Mutations in a minibinder against an Absicoccus Hsp20/alpha crystallin family protein

The target is an Hsp20/alpha crystallin family protein from Absicoccus.

Target sequence: MKRERNLDLFHESNTMKTDIVEKDGNYIMKVEIPGFEKAEIHAELVNDYLYVRAEKPDTEHKKGTIIQRERSNRYSRRYYVGDGYNENDFKAHFENGILTIVFPDKKTEDQEKPREIKID

Starting binder sequence: GIRIKIASKQVGNYVVIVKFEITEYALTVSVYEKDVDDESDVDDLEPYNQVTYIGRAKSKDQILKDFENDPVALELVKELLQ

Predicted starting complex, target first:
């Protein structure tokens, strides 16, 4: 419940900004995830949702004393893609703070045929 | 282009805001909560719930199901879906 402000819970806005385009029967998603390494980023297909998560380990072992903390260690975003996909439909790579995920539009003409009703 | 629709409702000391961002290939539904006295623009807030529906996966039934456990947000979602 987010009814009170807590300075320890303040997060910078505008993380995981997402652009989605369609090209040649494929969706191309570009997700901004600044400040994370590739190994800290995860993408999963669960119940027709594509989940993108970025998690940093607890940094208690970092040197120094925390004087100000405004960055979150955790971000996630979910995208409903509908049924008909499996994990092998998605190709992903991460470079320069941008996660690119490419997957086919399953309702392209190659997968969708008119279904004729038989008339006797 | 992007088309934006916004609805809000005050609930006691809070305002709940739902924003739709509509494109040809996607709908993003974002839900925000802020104190009544908070003058921040929605663009400066972080949503507590957000779902992007891609392509032909946009369906009213699925969208309504995703917000069924948040009655205030659901009311606003229904308003924007009209």
């Amino acid at each position: 419940m987010k009814r009170e402000r807590n300075l320890d819970l303040f997060h910078e806005s505008n993380t995981m900004k997402t652009d989605i385009v369609e090209k040649d029967g494929n969706y191309i998603m570009k997700v901004e995830i600044p400040g994370f390494e590739k190994a800290e980023i995860h993408a999963e297909l669960v119940n027709d949702y594509l989940y993108v998560r970025a998690e940093k380990p607890d940094t208690e072992h970092k040197k120094g004393t925390i004087i100000q903390r405004e960055r979150s260690n955790r971000y996630s975003r979910r995208y409903y893609v509908g049924d008909g996909y499996n994990e092998n439909d998605f190709k992903a790579h991460f470079e320069n703070g941008i996660l690119t995920i490419v997957f086919p539009d399953k309702k392209t003409e190659d997968q969708e045929k008119p279904r004729e009703i038989k008339i006797d | 282009g992007i088309r934006i629709k916004i609805a809000s409702k005050q609930v006691g000391n809070y305002v709940v805001i739902v924003k739709f961002e509509i494109t040809e290939y996607a709908l993003t539904v974002s839900v925000y909560e802020k104190d009544v006295d908070d003058e921040s623009d929605v663009d400066d807030l972080e949503p507590y719930n957000q779902v992007t529906y891609i392509g032909r996966a946009k369906s009213k039934d699925q969208i309504l199901k995703d917000f069924e456990n948040d009655p205030v947000a659901l009311e606003l979602v229904k308003e924007l879906l009209q």

Every gain, loss and neutral effect described here, like every structure, is computed rather than measured.

Trial 1 introduces I54V and Q62R into the starting design, and predicted engagement of the target intensifies. Position 54 lies on the binder's fourth strand, which pairs with a target strand. The smaller valine gives up the target's Tyr79 but keeps its packing against Ile20, Tyr27 and Phe103 and its backbone hydrogen bond with Tyr80. On the binder's first helix, Arg62 still rests against the target's Tyr80, without the hydrogen bonds Gln62 makes to Tyr49 and Tyr80. The binder's Tyr25 also gains contact with the target's Ile20 and Val21, which may outweigh these losses, though neither mutation can be credited alone. Both carry forward, and this variant becomes the reference, the best design so far and the one on which new mutations are made.

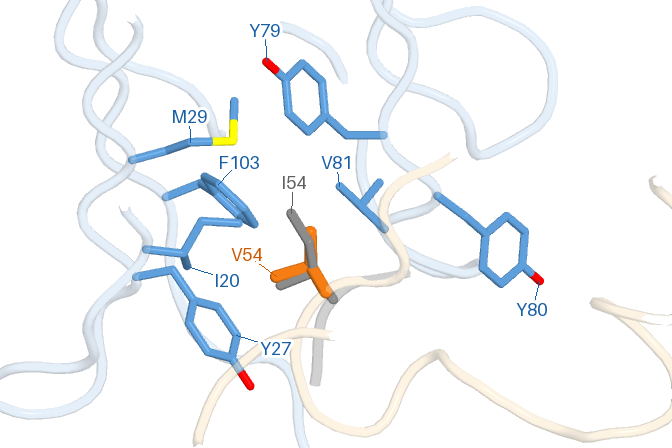
I54V with the old side chain in gray, the new one in orange, and target residues including Ile20, Tyr27, Tyr79 and Phe103 in blue. In every panel, a dashed line is a polar contact in that particular model; the description keeps to bonds found in a majority of the models.

Trial 2 combines P47L and D66N. Compared with the reference, this binder shows a loss of predicted affinity. The binder's loop residue Pro47 has no lasting contact with the target, whereas leucine reaches the target's Ser13. On the first helix, Asn66 keeps the hydrogen bond that Asp66 makes to the target's Tyr49. The binder shifts and picks up contacts with the target's Arg3 and Asn14, so the contacts do not explain the decline. Losing the proline's rigidity or the aspartate's charge might.

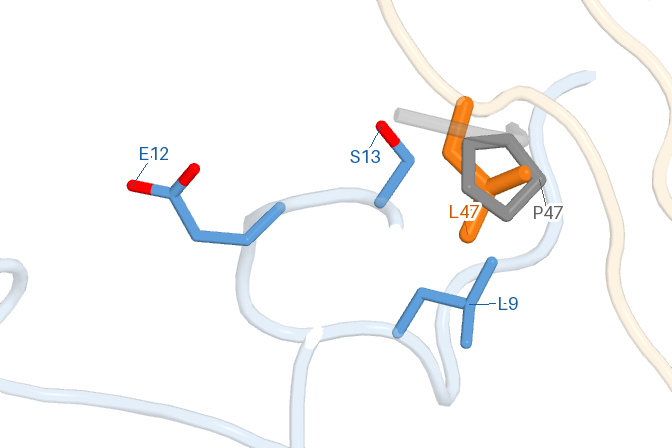
P47L with target residues Leu9, Glu12 and Ser13.

Trial 3 makes Y25F and A57S, and the variant is predicted to bind about as well as the reference. Both positions are in binder loops. Lacking the hydroxyl, Phe25 stays against the target's Ile20, Val21 and Glu22 but leaves Tyr27. The more polar Ser57 loses the alanine's packing against the target's Tyr80 and Val81. As the binder moves, its Glu33 meets the target's Arg3 and its Val54 parts from the target's Phe103. These losses seem to be tolerated or offset, and neither mutation is kept.

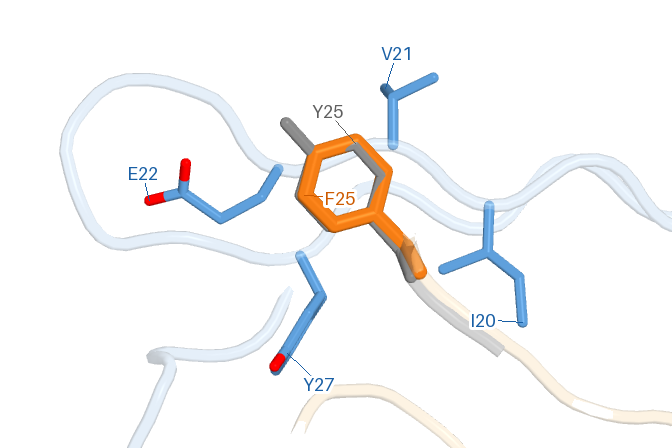
Y25F with target residues Ile20, Val21, Glu22 and Tyr27.

Trial 4 pairs E33D with Y53K, which is very harmful to predicted binding. On the binder's third strand, Glu33 has no stable partner, and Asp33 only grazes the target's Lys2, Arg3 and Asn6. On the fourth strand, Lys53 still lies against the target's Tyr80, but a flexible, charged chain is plausibly a poor substitute for an aromatic ring there. The binder repositions, bringing its Val51 and Arg62 onto the target's Tyr49 and drawing its Tyr25 off the target's Ile20 and Val21. Y53K is the likelier cause, although it is not tested alone.

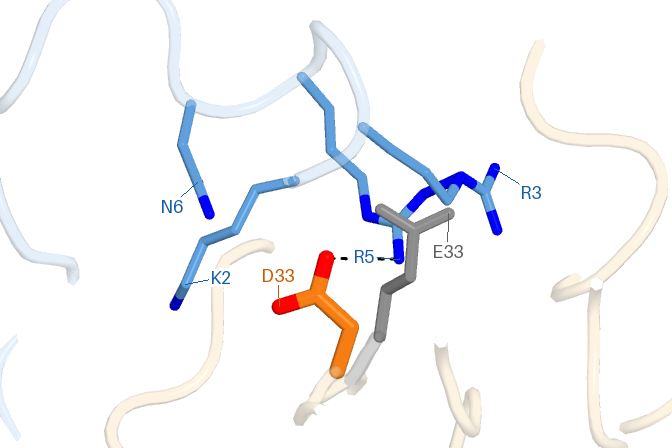
E33D with target residues Lys2, Arg3, Arg5 and Asn6.

Trial 5 tests P47N with G55I, and the computed verdict is strongly detrimental. Asn47 merely brushes the target from His11 to Asn14. The binder's Gly55, just past the fourth strand, lightly touches the target's Tyr27, while isoleucine there finds no steady partner. In the altered pose, the binder's Val54 loses the target's Ile20 and Phe103, and its Tyr25 also loses Ile20. New contacts with the target's Arg3, Arg5 and Tyr49 do not make up the difference. A branched side chain may be unable to adopt the glycine's backbone shape, disturbing the hydrophobic packing next to it.

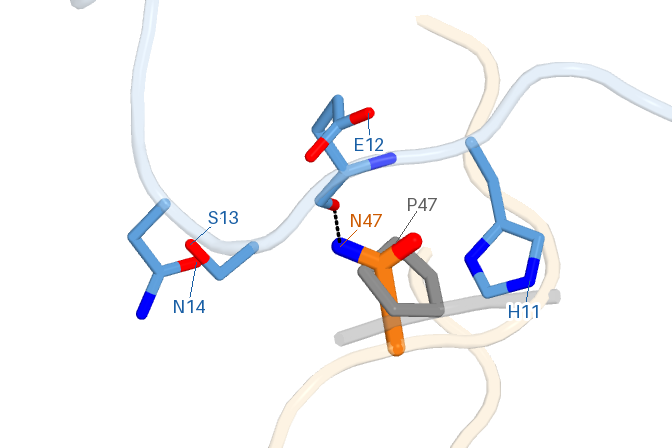
P47N with target residues His11, Glu12, Ser13 and Asn14.

In trial 6, following P47V and Q50N, the binder is expected to hold the target less tightly. Val47 makes only glancing contact with the target's Arg5, Glu12 and Ser13. On the fourth strand, Gln50 hydrogen bonds to the target's Arg77, and Asn50 trades this for a hydrogen bond from its backbone to the target's Arg78. The binder also shifts and gains packing against the target's Met1 and Arg3. The shorter amide may fall short of Arg77, but removing the proline could also contribute.

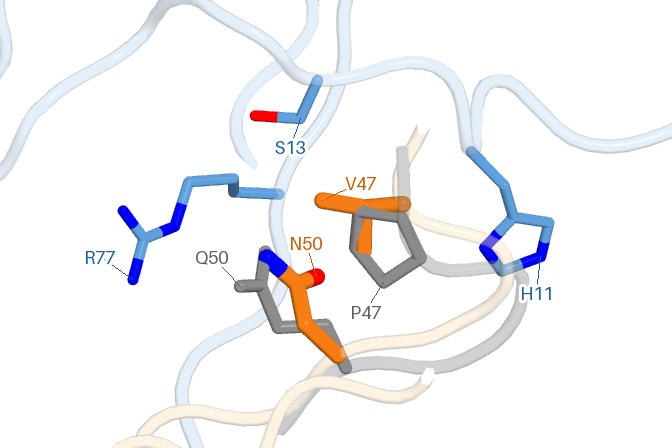
Q50N and P47V with target residues His11, Ser13 and Arg77.

Trial 7 introduces N49D and V54P, and predicted engagement of the target wanes sharply. The binder cannot be placed reliably, so its new contacts are unknown. In the reference, Asn49 hydrogen bonds to the target's Arg78, and the backbone of Val54 pairs with that of the target's Tyr80. Proline has no amide hydrogen and fits poorly in a paired strand, so it probably disrupts this arrangement. The effect of Asp49 cannot be separated out.

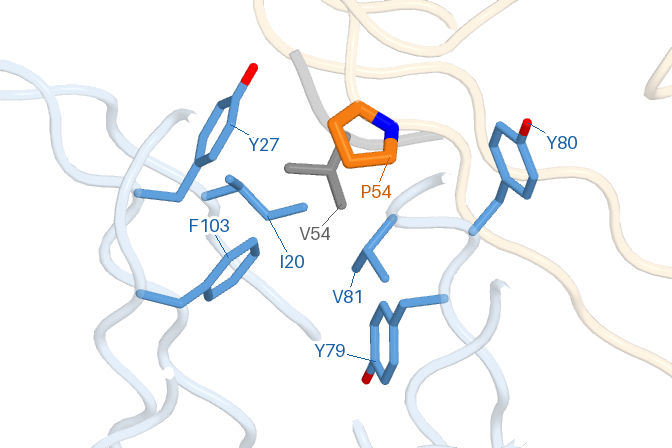
V54P with target residues including Ile20, Tyr27, Tyr80 and Phe103.

Trial 8 combines E33Q and R62F. Relative to the reference, this binder loses predicted affinity. Position 33 has no steady target contact as either glutamate or glutamine. Phe62 lies against the target's Tyr80 as the arginine does, but the pose changes and the binder's Ala57 slips off that tyrosine. A rigid ring at position 62 may fit beside Tyr80 less easily than the flexible arginine, though the contacts offer only this small clue.

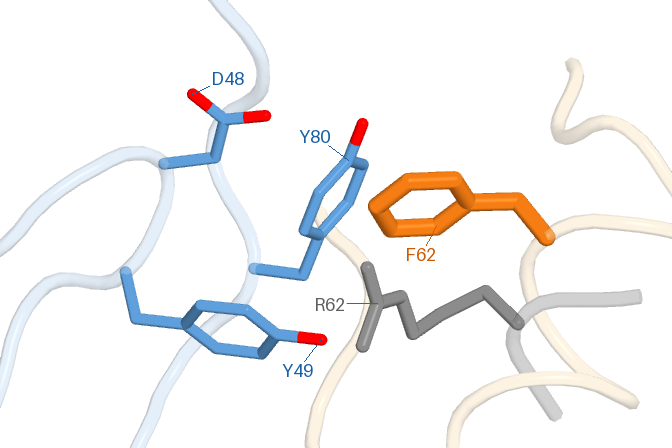
R62F with target residues Asp48, Tyr49 and Tyr80.

Trial 9 makes E46Y and Q50E, and the variant is expected to bind about as avidly as the reference. The binder's loop residue Glu46 skims the target's His11 and Ser13, and tyrosine does little more near Phe10 and His11. Glu50 turns the glutamine's hydrogen bond with the target's Arg77 into a salt bridge. Glutamate has the same reach as glutamine, so, taken with trial 6, this suggests that length matters more than charge at position 50. The reference stays as it is.

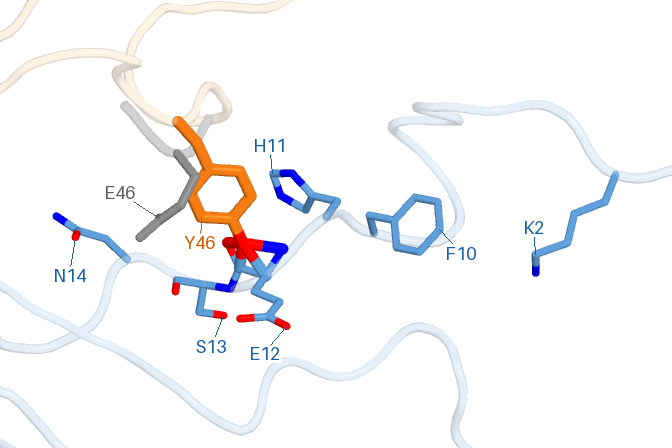
E46Y with target residues including Phe10, His11 and Ser13.

Trial 10 pairs E46M with A57G, which is inconsequential for predicted binding. Met46 settles against the target's His11 and Glu12, a firmer contact than the glutamate makes. Gly57, having no side chain, loses the alanine's contact with the target's Tyr80 and Val81. The binder shifts, its Glu33 forms a salt bridge with the target's Arg3, and its Tyr25 leaves the target's Ile20. Gains and losses may cancel, and neither mutation carries forward.

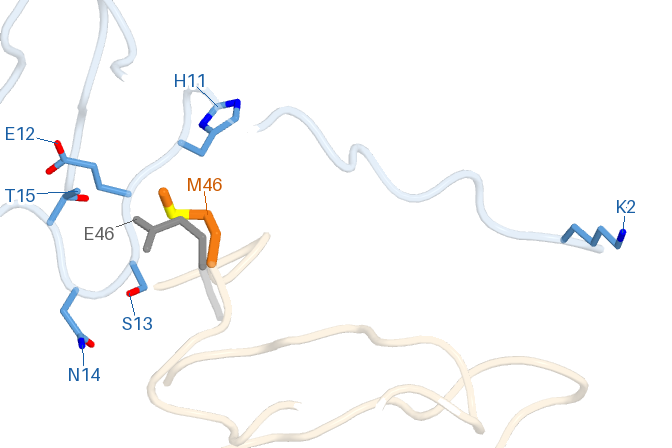
E46M with target residues including His11, Glu12 and Ser13.

Trial 11 tests V54P with A57L, and the computed verdict is severely detrimental. No trustworthy model of the complex emerges. Leucine might crowd the spot where the binder's Ala57 meets the target's Tyr80 and Val81. However, both variants containing Pro54 fail in the same way with different accompanying mutations, which points to the proline and its likely disruption of strand pairing.

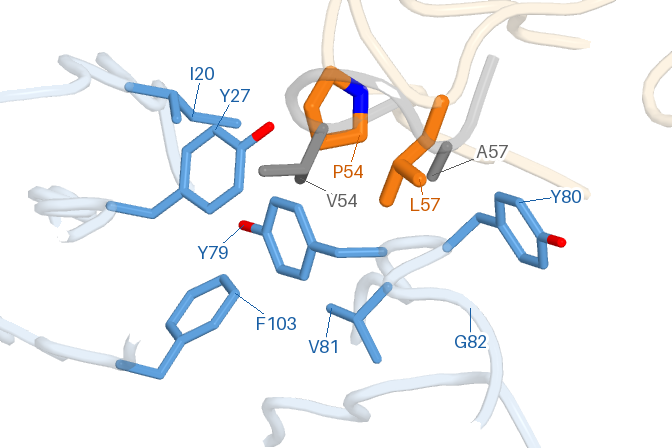
V54P and A57L with target residues including Ile20, Tyr27, Tyr80, Val81 and Phe103.

In trial 12, following E46N and K58I, the binder is predicted to bind the target more tightly. Where Glu46 only skims the surface, Asn46 hydrogen bonds to the backbone of the target's Asn14. A short, neutral amide can both donate and accept hydrogen bonds, which suits an exposed loop backbone. Neither lysine nor isoleucine at loop position 58 has a lasting target contact, but the pose adjusts and the binder's nearby Arg56 comes to rest on the target's Lys107. The new hydrogen bond is the most direct explanation, although Ile58 could help by shaping its loop. Both mutations are kept, and this variant becomes the reference.

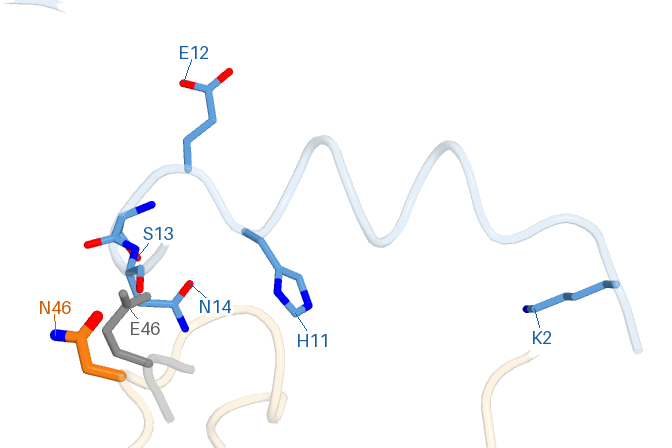
E46N with target residues including His11, Ser13 and Asn14.

Trial 13 introduces T52A and R62K, and modelled engagement of the target weakens. In the middle of the fourth strand, Ala52 preserves the backbone pairing with the target's Arg78 and Tyr80 and the packing against Tyr79. It lacks the threonine's hydroxyl, however, and loses the hydrogen bond to the target's Arg77. Lys62 stays on the target's Tyr80 and adds packing and a hydrogen bond with Tyr49, while the binder's Val54 loses the target's Phe103. The losses appear to outweigh what lysine adds.

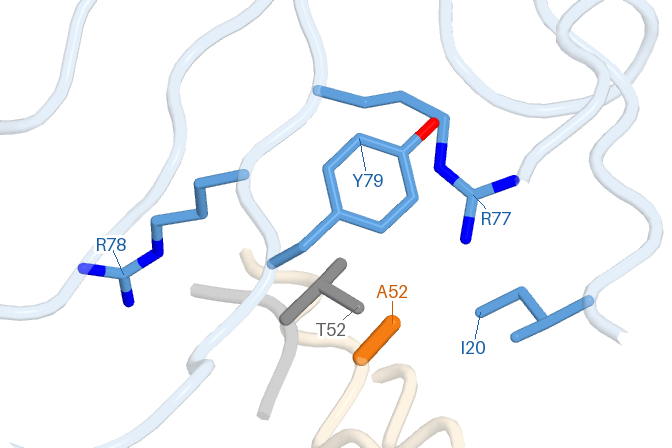
T52A with target residues Ile20, Arg77, Arg78 and Tyr79.

Trial 14 combines I2K and R62D. Against the reference, this binder shows lower predicted affinity. Binder position 2 has no steady target contact before or after. Asp62 keeps contact with the target's Tyr80 and even hydrogen bonds to it, yet the binder's Ala57 loses the target's Tyr80 and Val81, and its Arg56 loses the target's Lys107. A short acidic residue at 62 may support this loop less well than arginine, though an effect of Lys2 on the binder's fold cannot be excluded.

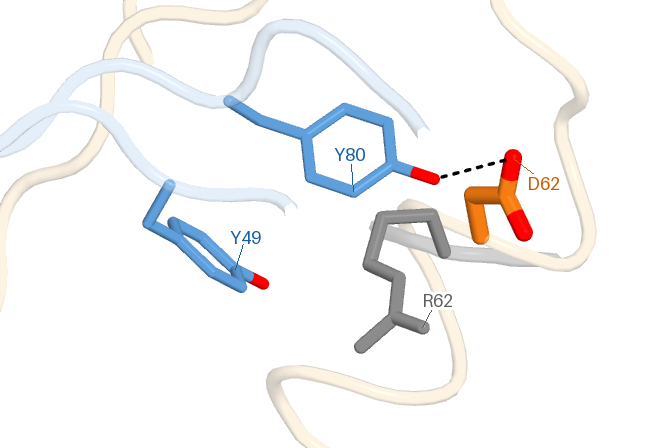
R62D with target residues Tyr49 and Tyr80.

Trial 15 makes D44F and D66N, and the variant is predicted to bind far less avidly than the reference. The binder's loop residue Asp44 lightly touches the target's Phe10 and Ser13, and phenylalanine finds no stable contact in its place. Asn66 hydrogen bonds to the target's Arg78 instead of Tyr49, and the binder's Val54 loses the target's Phe103. Both variants containing D66N fare worse, whether or not the Tyr49 bond survives, so the aspartate's charge may matter near Arg78. An exposed hydrophobic ring at 44 could add to the cost.

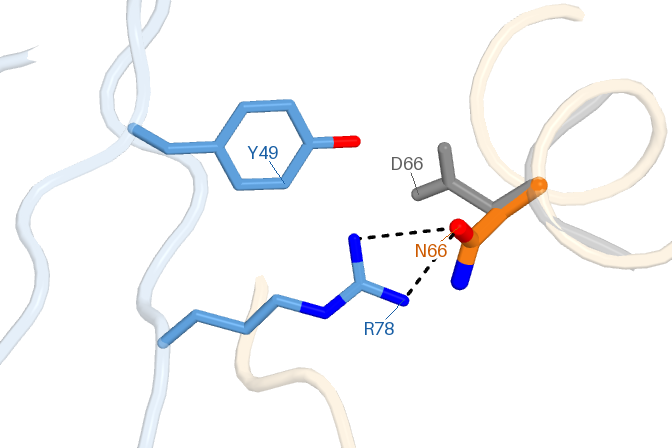
D66N, with the old binder overlaid on the new pose, beside target residues Tyr49 and Arg78.

Trial 16 pairs N49Q with T52I, which does great harm to predicted binding. The longer Gln49 loses the asparagine's hydrogen bond and only grazes the target's Arg78. Ile52 retains the backbone pairing and lies against the target's Arg77 and Tyr79, but its side chain cannot hydrogen bond to the arginine. The binder shifts, and its Val51 comes off the target's Arg78. Salt bridges from the binder's Glu33 to the target's Arg3 and Arg5, and packing of its Asn46 on the target's Glu12, do not compensate. Weakening the hold on Arg77 and Arg78 together probably explains the size of the drop.

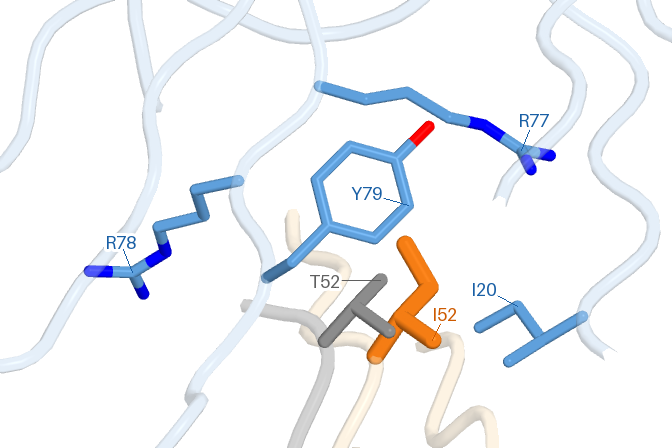
T52I with target residues Ile20, Arg77, Arg78 and Tyr79.

The best design overall comes from trial 12 and carries I54V, Q62R, E46N and K58I. It is predicted to bind far better than the starting design, and its interface is modelled with confidence.

Final binder sequence: GIRIKIASKQVGNYVVIVKFEITEYALTVSVYEKDVDDESDVDDLNPYNQVTYVGRAISKDRILKDFENDPVALELVKELLQ

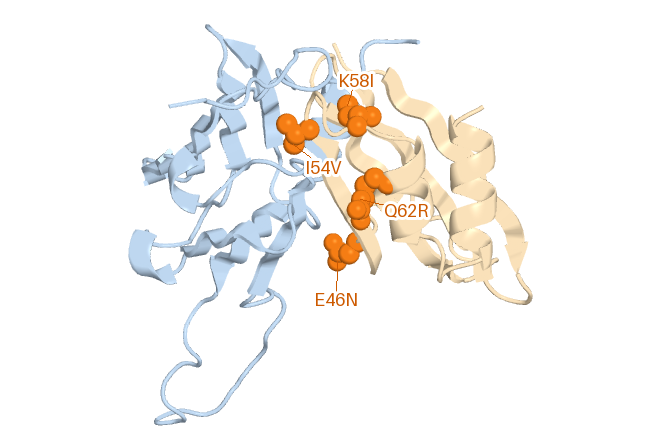
The whole final complex, with the target in pale blue, the binder in pale orange, and side chains that differ from the start as orange spheres.

Against this target, the predictions favor a binder strand that pairs with the backbone of the target's Arg78 and Tyr80 through binder positions 52 and 54. Side-chain preferences are inferences, since every mutation comes with a partner. The target's arginines seem to call for polar groups of suitable reach: the binder's Asn49 for Arg78, and its Thr52 plus glutamine or glutamate at 50 for Arg77. Further along the strand, the favored residues are an aromatic at 53 against the target's Tyr80 and a compact hydrophobic residue at 54 against Ile20, Tyr27 and Phe103. An aromatic ring at binder position 25 covers the target's Ile20 to Glu22.

Around that strand, the predictions favor a short amide at binder position 46 for the backbone of the target's Asn14, arginine at 62 beside the target's Tyr80, and aspartate at 66 for the target's Tyr49. Position 57 tolerates small residues. The predictions argue against proline at 54, against replacing the binder's Pro47, against bulky hydrophobic residues at 44 or 55, and against removing the hydroxyl at 52 or the ring at 53. Extra contacts with the target's first few residues never accompany a predicted gain, and appear to be no substitute for the paired strand.